Q: The target is the N-terminal methionine N(alpha)-acetyltransferase NatE from Platyhelminthes: MYKKIELGQLTPHNIKQFRLINQTVFPVTYTEKFYSDVLKNSKMCRLAYFNDIVVGAVSYRIENVVVKNVDLSADDNYGQTSQTVKKCYIMTLGCLAPYRGYGVGTLMLKHVIKSCLKHGGIKSIYLHVHVGNEGAVAFYKRLVLKSLER

The starting binder is a nanobody, numbered sequentially like the target: EVQLVESGGGLVEAGGSLRLSCVASGLTFKLANMAWFRQVPGQEREFVSHISKDGSSTYYADSVKGRFTISRDNAKNAMYLQMNELKPDDTAVYYCAARVRVPNEGILNIKIDFWGQGTQVTVSS

The predicted pose of the binder on its target:
Amino acid sequence: MYKKIELGQLTPHNIKQFRLINQTVFPVTYTEKFYSDVLKNSKMCRLAYFNDIVVGAVSYRIENVVVKNVDLSADDNYGQTSQTVKKCYIMTLGCLAPYRGYGVGTLMLKHVIKSCLKHGGIKSIYLHVHVGNEGAVAFYKRLVLKSLER
Amino acid sequence: EVQLVESGGGLVEAGGSLRLSCVASGLTFKLANMAWFRQVPGQEREFVSHISKDGSSTYYADSVKGRFTISRDNAKNAMYLQMNELKPDDTAVYYCAARVRVPNEGILNIKIDFWGQGTQVTVSS
């Protein structure tokens, strides 16, 4: 079987596939406003194709965030500053269970990193994982373990 | 697999005390900055307290300063929240969060927050 993993842009013609991925992968239901906002900023969304079948998707946004004496973020920056910084928030990143382990998630994350680097001025990429989401946990745990072995 | 298991929640009268625990497995606990958040239905999740990975720095939301104490035991892969002088306003689901940084060579930090399922704390008047 030939393996071809590619990313494609979100369009009004394929938004239904993006919805299906989110409904299948995530335990939460996203609002119609979420989907319309993602369409308006479609360059910050990609569908992942495995042999021309949509098997995953990523959506993200660039936020201007005021950093102050805040919790976990402050620890990273010694956040005694009230300055505005740019952060990239990964809102969704997921892949259908049968297609995990083929590098789909890694390709999507690499795209987000590359997009942030081209944008410029972005200090960090931020995301949340609930421990009940075993696929996401496995993916991000592996990413963390690789960094420790360097 | 990563697990963050909160425990120690329950029903308590105002002025009482509770001790929350969060036990982690499947991640390198000593490298995680740990936090407690809480959430009342219909409201945004609220920061409660944070403790750095080596335990040297702690932070508290103004609403809990002087009443709550965060601590950690890296040998047991556990974080704790001692909650004293509880008020009805402290009623919420309390979530354990672990933030782990993945270095990206050169310029970007990737921060991953792992979230537990939460434990209910109810303070009656």

A: All structures and binding effects here are computed predictions, not measurements.

Q: Is the mutant with p.Lys111Glu and p.Asp113Tyr, both in CDR3, predicted to outperform the starting binder?

A: Yes, by a large margin, and it becomes the running best. Both positions keep their backbone hydrogen bonds to the target's Ile125–Val129 strand. Glu111 trades a salt bridge with target Asp76 for one with Lys87 and adds a hydrogen bond to Ser124. Tyr113 gives up a hydrogen bond to target His128, but its ring lies against Leu72, Tyr126 and His128. Either replacement could drive the gain.

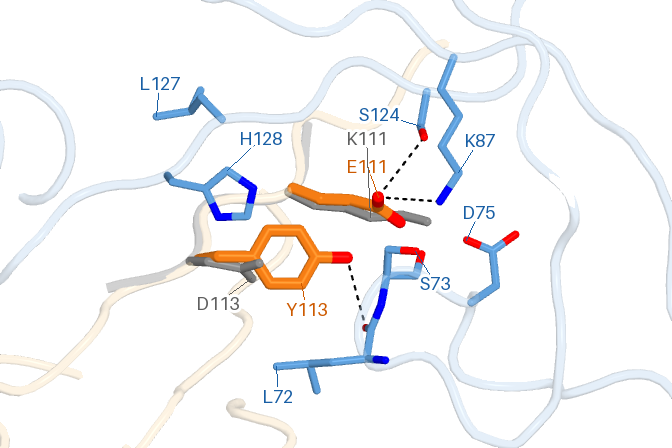
p.Lys111Glu and p.Asp113Tyr near target Leu72, Lys87, Ser124 and His128, with old side chains gray, new ones orange and target residues blue. The close-ups each come from a single predicted structure, whose polar contacts are dashed; a bond that most other predictions lack is treated as absent in the text.

Q: True or false: compared with the running best, p.Val102Leu with p.Tyr113Ser changes predicted binding very little.

A: False; it deteriorates. Leu102 meets target Leu143 and Val144 just as valine does. Ser113 keeps the backbone bonds but loses all the ring's contacts, and the pose shifts. The missing ring is the likelier cause.

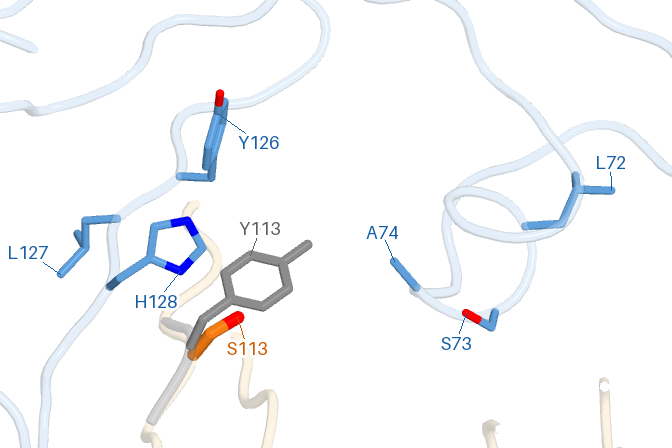
p.Tyr113Ser near target Leu72, Tyr126 and His128.

Q: With the CDR3 replacements p.Ala97Lys and p.Phe114Tyr, is binding modelled as tighter or looser?

A: Far looser. Ala97 grazes target Leu72, whereas lysine finds no lasting partner, and the binder's Arg99 stops resting on that leucine. Tyr114 still touches target Val129. Extra charge or polarity may be unwelcome beside these nonpolar residues.

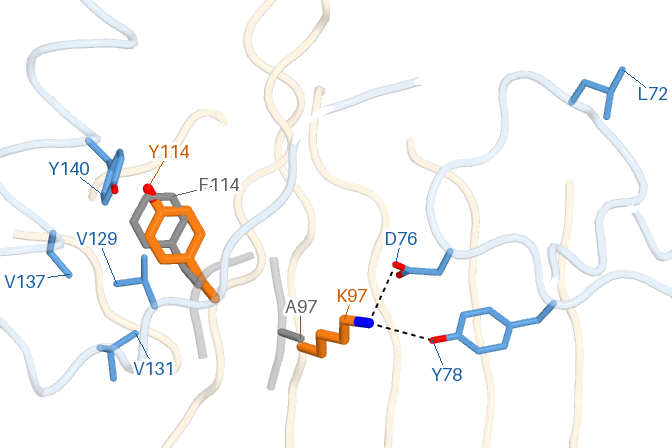
p.Phe114Tyr and p.Ala97Lys near target Leu72, Val129 and Tyr140.

Q: How would binding shift if CDR3 took on p.Ile107Val and p.Leu108Gly?

A: It is predicted to strengthen, and this mutant becomes the running best. Beforehand, Leu108 covers target Cys116, Leu117, Ile122 and Ile125, while Ile107 reaches only Leu117. Now Val107 covers that whole patch plus Ser124, and Gly108 just brushes target Lys123. Glycine's flexibility may let the loop seat valine there.

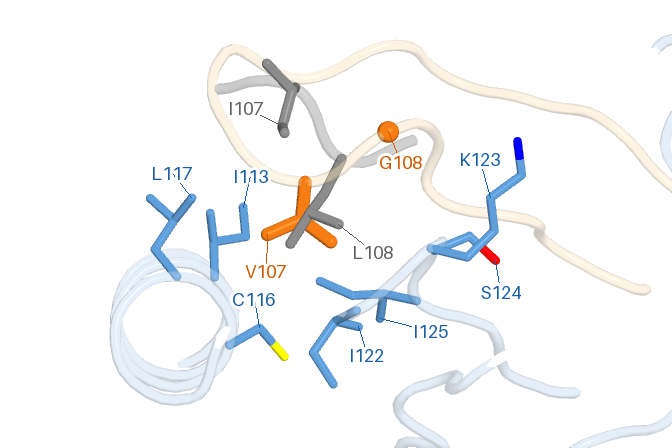
p.Ile107Val and p.Leu108Gly near target Cys116, Leu117, Ile122 and Ile125.

Q: Do p.Gly26Pro in CDR1, p.Ile112Arg and p.Tyr113Glu strengthen the predicted hold on the target?

A: No, it gets far weaker, with no reliable bound arrangement. In the running best, Gly26 lightly touches target Lys141, Ile112 nestles against Leu127 and Tyr140, and Tyr113 bridges Leu72 and the strand. Two new charges on this largely nonpolar surface plausibly disrupt it, though proline could contribute.

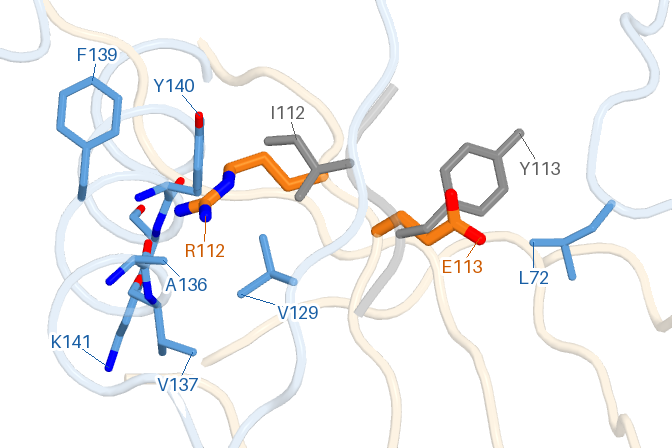
p.Tyr113Glu and p.Ile112Arg, laid onto the earlier design's pose, near target Leu72, Val129 and Tyr140.

Q: Is it correct that p.Leu31Met, p.Tyr59Ile and p.Ile112Arg together beat the running best in the predictions?

A: Incorrect; the mutant falls far short, again without a dependable pose. Before the change, Leu31 in CDR1 touches target Leu148, and Tyr59 in CDR2 has no stable contact. Arg112 is common to both collapses, suggesting that a long, charged side chain fits poorly between the target's strand and helix, although it never appears alone.

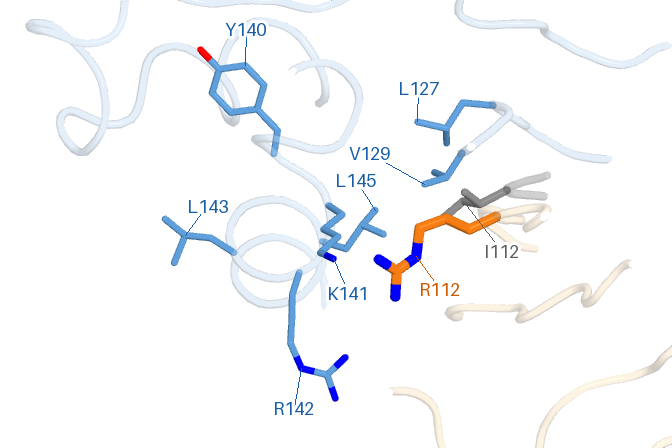
p.Ile112Arg near target Leu127, Val129 and Tyr140.

Q: True or false: p.Leu31Gly with p.Arg101Tyr leaves computed binding about the same.

A: False; it deteriorates. Gly31 has no side chain to reach target Leu148. In CDR3, Arg101 skims the target's acidic loop at Ala74, Asp75 and Asp76, while tyrosine makes no steady contact. Losing either the nonpolar contact or the complementary charge could matter.

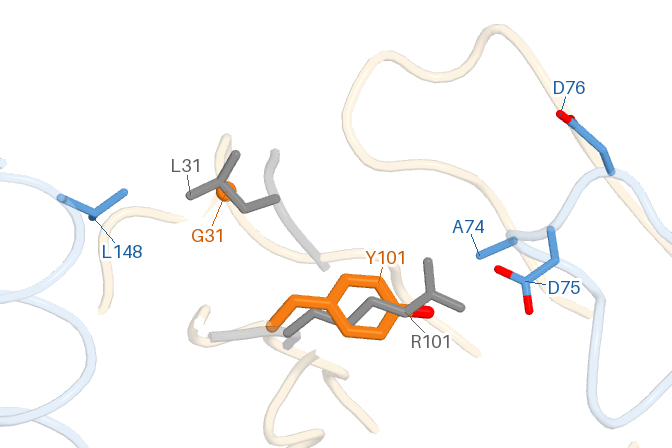
p.Arg101Tyr and p.Leu31Gly near target Asp75, Asp76 and Leu148.

Q: Should we expect tighter or looser binding from p.Asn104Tyr with p.Ile112Val, both in CDR3?

A: Looser, by prediction. Tyr104 rests on target Ile113, which asparagine only grazes, and Val112 retains Leu127 and Tyr140. However, the binder's Val107 loses target Cys116 and Ile122. The bulky tyrosine may displace the loop, or the shorter valine may fill its space less well.

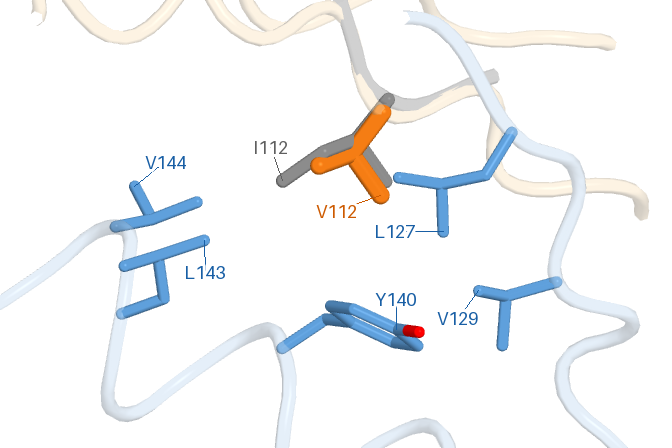
p.Ile112Val near target Leu127 and Tyr140.

Q: What would p.Ile110Leu and p.Phe114Tyr do to binding?

A: The prediction is that it would weaken. Position 110 swaps target Leu109 for Ile125, Tyr114 keeps Val129, and the binder's Val102 loses target Leu143. Leucine's different branching may alter the fit, but both mutants carrying Tyr114 fare worse, so its hydroxyl is also suspect.

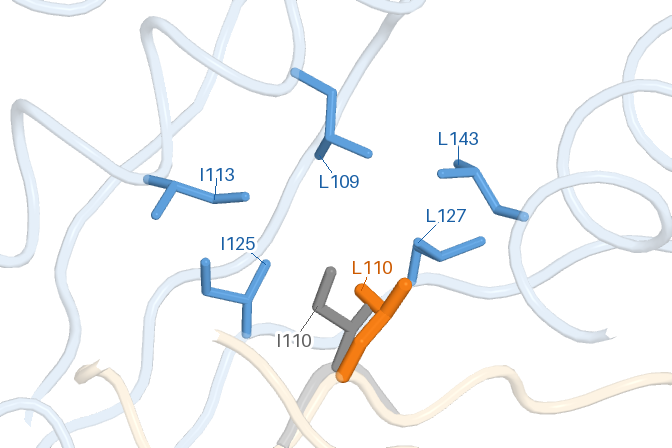
p.Ile110Leu near target Leu109, Ile125 and Leu143.

Q: Do p.Arg99Gly and p.Ile110Pro strengthen the modelled grip?

A: No, it becomes far weaker, and no trustworthy pose emerges. Glycine removes an arginine that leans on target Leu72 and hydrogen-bonds to the backbone of Leu72 and Ala74. Proline replaces the isoleucine touching target Leu109 and may distort the stretch of CDR3 that pairs with the target's strand.

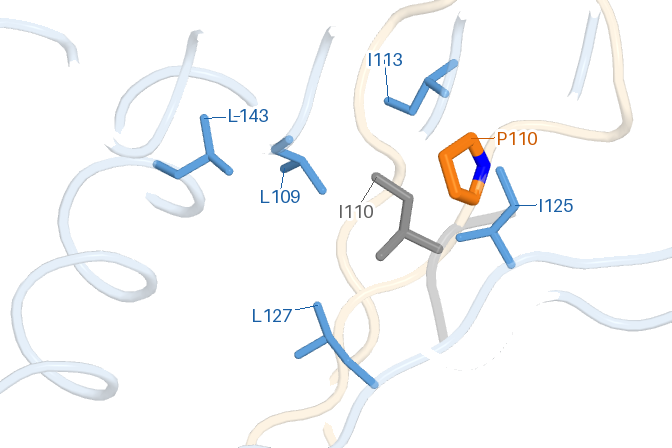
p.Ile110Pro near target Leu109, Ile125 and Leu127.

Q: Is the mutant with p.Ile110Val and p.Tyr113Val predicted to outperform the running best?

A: No, it underperforms by a wide margin. Val110 loses target Leu109 and only brushes Ile113, Ile125 and Leu127. Val113 keeps its backbone bonds and target Leu72 and His128, but loses Tyr126, while the binder's Glu111 drops its hydrogen bond to Ser124. Hydrophobicity without enough reach seems insufficient.

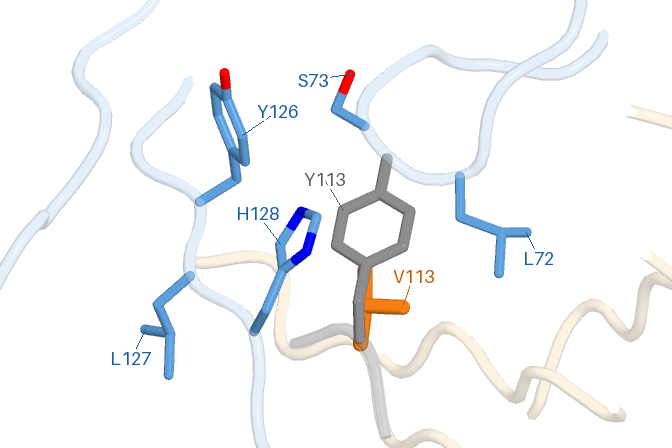
p.Tyr113Val near target Leu72, Tyr126 and His128.

Q: True or false: p.Ala35Glu in CDR1 with p.Gly106Met in CDR3 hardly alters predicted binding.

A: False; it declines. Ala35 sits against target Leu72, whereas glutamate merely grazes Tyr78. Met106 settles on target Ile113 and Leu117, where glycine makes only a faint contact with Leu117, but the binder's Val107 loses Cys116 and Leu117. Methionine may be crowding out its neighbor.

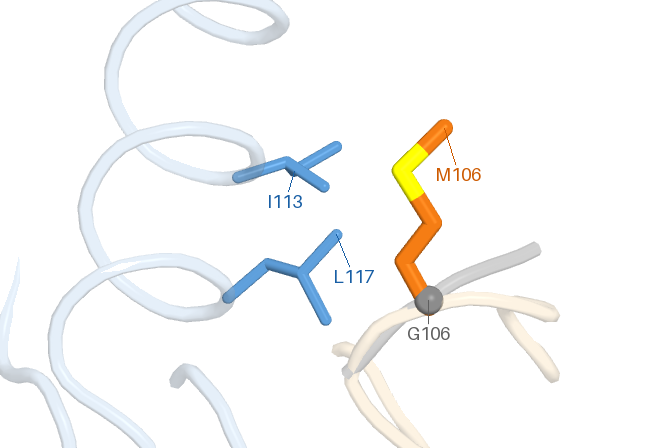
p.Gly106Met near target Ile113 and Leu117.

Q: With p.Asn33Thr in CDR1 and p.Arg99Tyr and p.Asn109Pro in CDR3, is computed binding tighter or looser?

A: Tighter, making this the running best. Thr33 reaches target Leu72, where asparagine has no steady contact. Tyr99 forgoes arginine's hydrogen bonds but lies against target Leu72 and Ser73. Pro109 keeps the backbone bond to target Ile125 and adds contact with Ser124. Better enclosure of Leu72 and a stiffer loop are both plausible reasons.

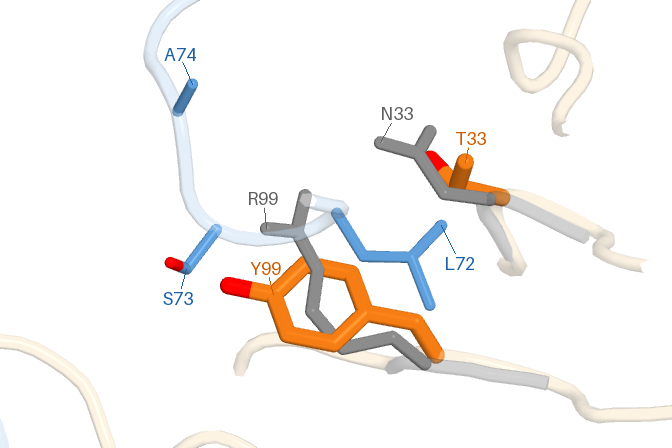
p.Arg99Tyr and p.Asn33Thr near target Leu72, Ser73 and Ala74.

Q: How would binding respond to p.Pro103Ala and p.Glu111Lys in CDR3?

A: It is predicted to weaken greatly. Ala103 loses proline's light touch on target Ser147. Lys111 keeps the backbone pairing, but loses the Ser124 hydrogen bond and puts a positive charge beside target Lys87. Repulsion in place of a salt bridge is the likely cost, consistent with the earlier gain on introducing Glu111.

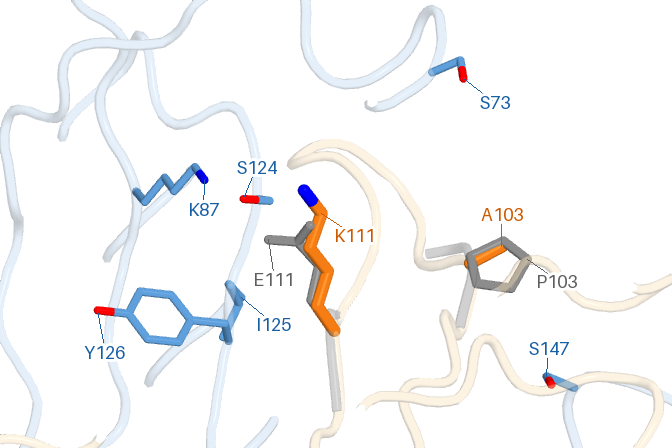
p.Glu111Lys and p.Pro103Ala near target Lys87, Ser124 and Ser147.

Q: Do p.Ile110Trp and p.Phe114Ile strengthen the predicted binding?

A: No, it gets weaker. Trp110 reaches beyond target Leu109 to Ile90, Ile113, Ile125, Leu127 and Leu143. Yet Ile114 keeps only target Tyr140, losing Val129, and the binder's Thr33 and Phe37 leave Leu72. A bigger side chain may gain contacts locally while unseating others.

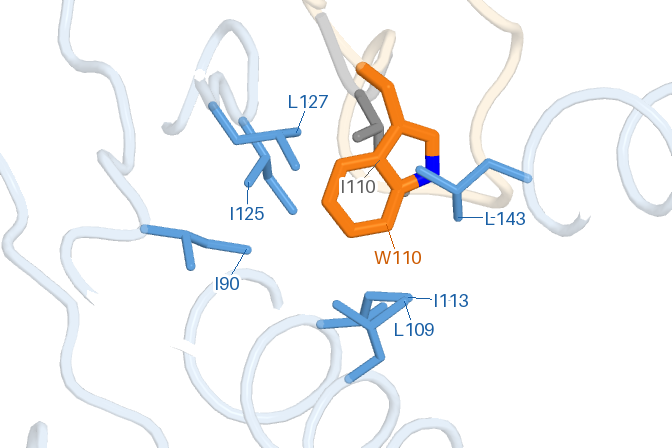
p.Ile110Trp near target Ile90, Leu109, Ile125 and Leu143.

Q: Is it correct that p.Gly106Pro with p.Phe114Lys is expected to beat the running best?

A: Incorrect; predicted binding is far poorer, with no credible pose. Lysine replaces the ring lying against target Val129 and Tyr140 with a charge, while proline restricts the loop where glycine skims target Leu117. Either could be responsible.

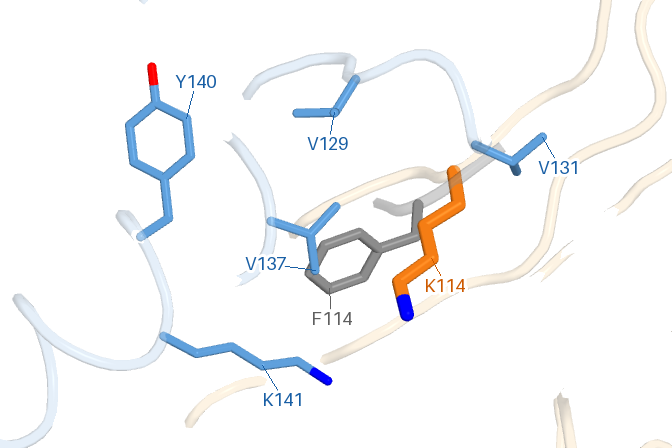
p.Phe114Lys near target Val129, Val137 and Tyr140.

Q: True or false: p.Val107Asn with p.Ile112Val makes little difference to modelled binding.

A: False; it deteriorates. Asn107 keeps target Leu117 but loses Cys116, Ile122 and Ile125, as might be expected of a polar group on a greasy patch. Val112 retains target Leu127 but loses Tyr140.

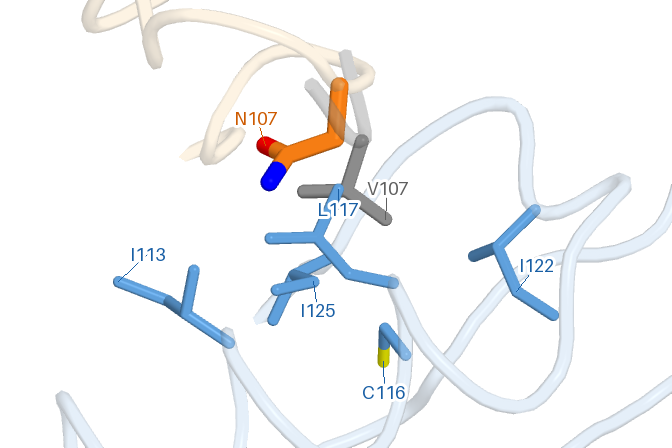
p.Val107Asn near target Cys116, Leu117, Ile122 and Ile125.

Q: Which design is best overall?

A: The one carrying p.Asn33Thr, p.Arg99Tyr, p.Ile107Val, p.Leu108Gly, p.Asn109Pro, p.Lys111Glu and p.Asp113Tyr. It is predicted to bind far better than the start, with a confidently modelled interface: EVQLVESGGGLVEAGGSLRLSCVASGLTFKLATMAWFRQVPGQEREFVSHISKDGSSTYYADSVKGRFTISRDNAKNAMYLQMNELKPDDTAVYYCAAYVRVPNEGVGPIEIYFWGQGTQVTVSS

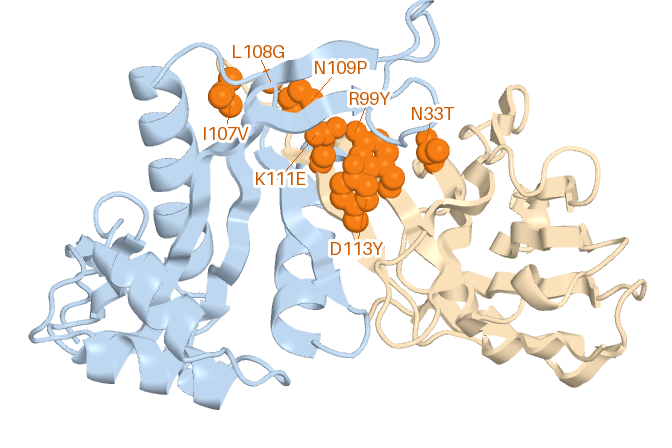
The whole final complex, with the target pale blue, the binder pale orange and side chains that differ from the start as orange spheres.

Q: What does this target want from a binder?

A: The predictions favor a CDR3 that pairs backbone to backbone with the target's Ile125–Val131 stretch, through binder positions 109, 111, 113 and framework Trp115. Along it, they favor glutamate at 111 facing target Lys87, tyrosine at 113 spanning Leu72, Tyr126 and His128, and nonpolar Ile110, Ile112 and Phe114 against the adjoining strand and helices.

They also favor enclosing target Leu72 with uncharged binder residues such as Thr33, Ala35 and Tyr99, and covering the target's Leu117 patch with Val107, followed by Gly108 and Pro109. Binder Leu31 against target Leu148 and Arg101 near the acidic loop seem worth keeping.

Because the replacements come in groups, individual effects remain inferences. Still, the predictions argue against positive charge at binder positions 111, 112 and 114, smaller side chains at 110, 112 and 113, polarity at 107, and added bulk that dislodges neighboring contacts.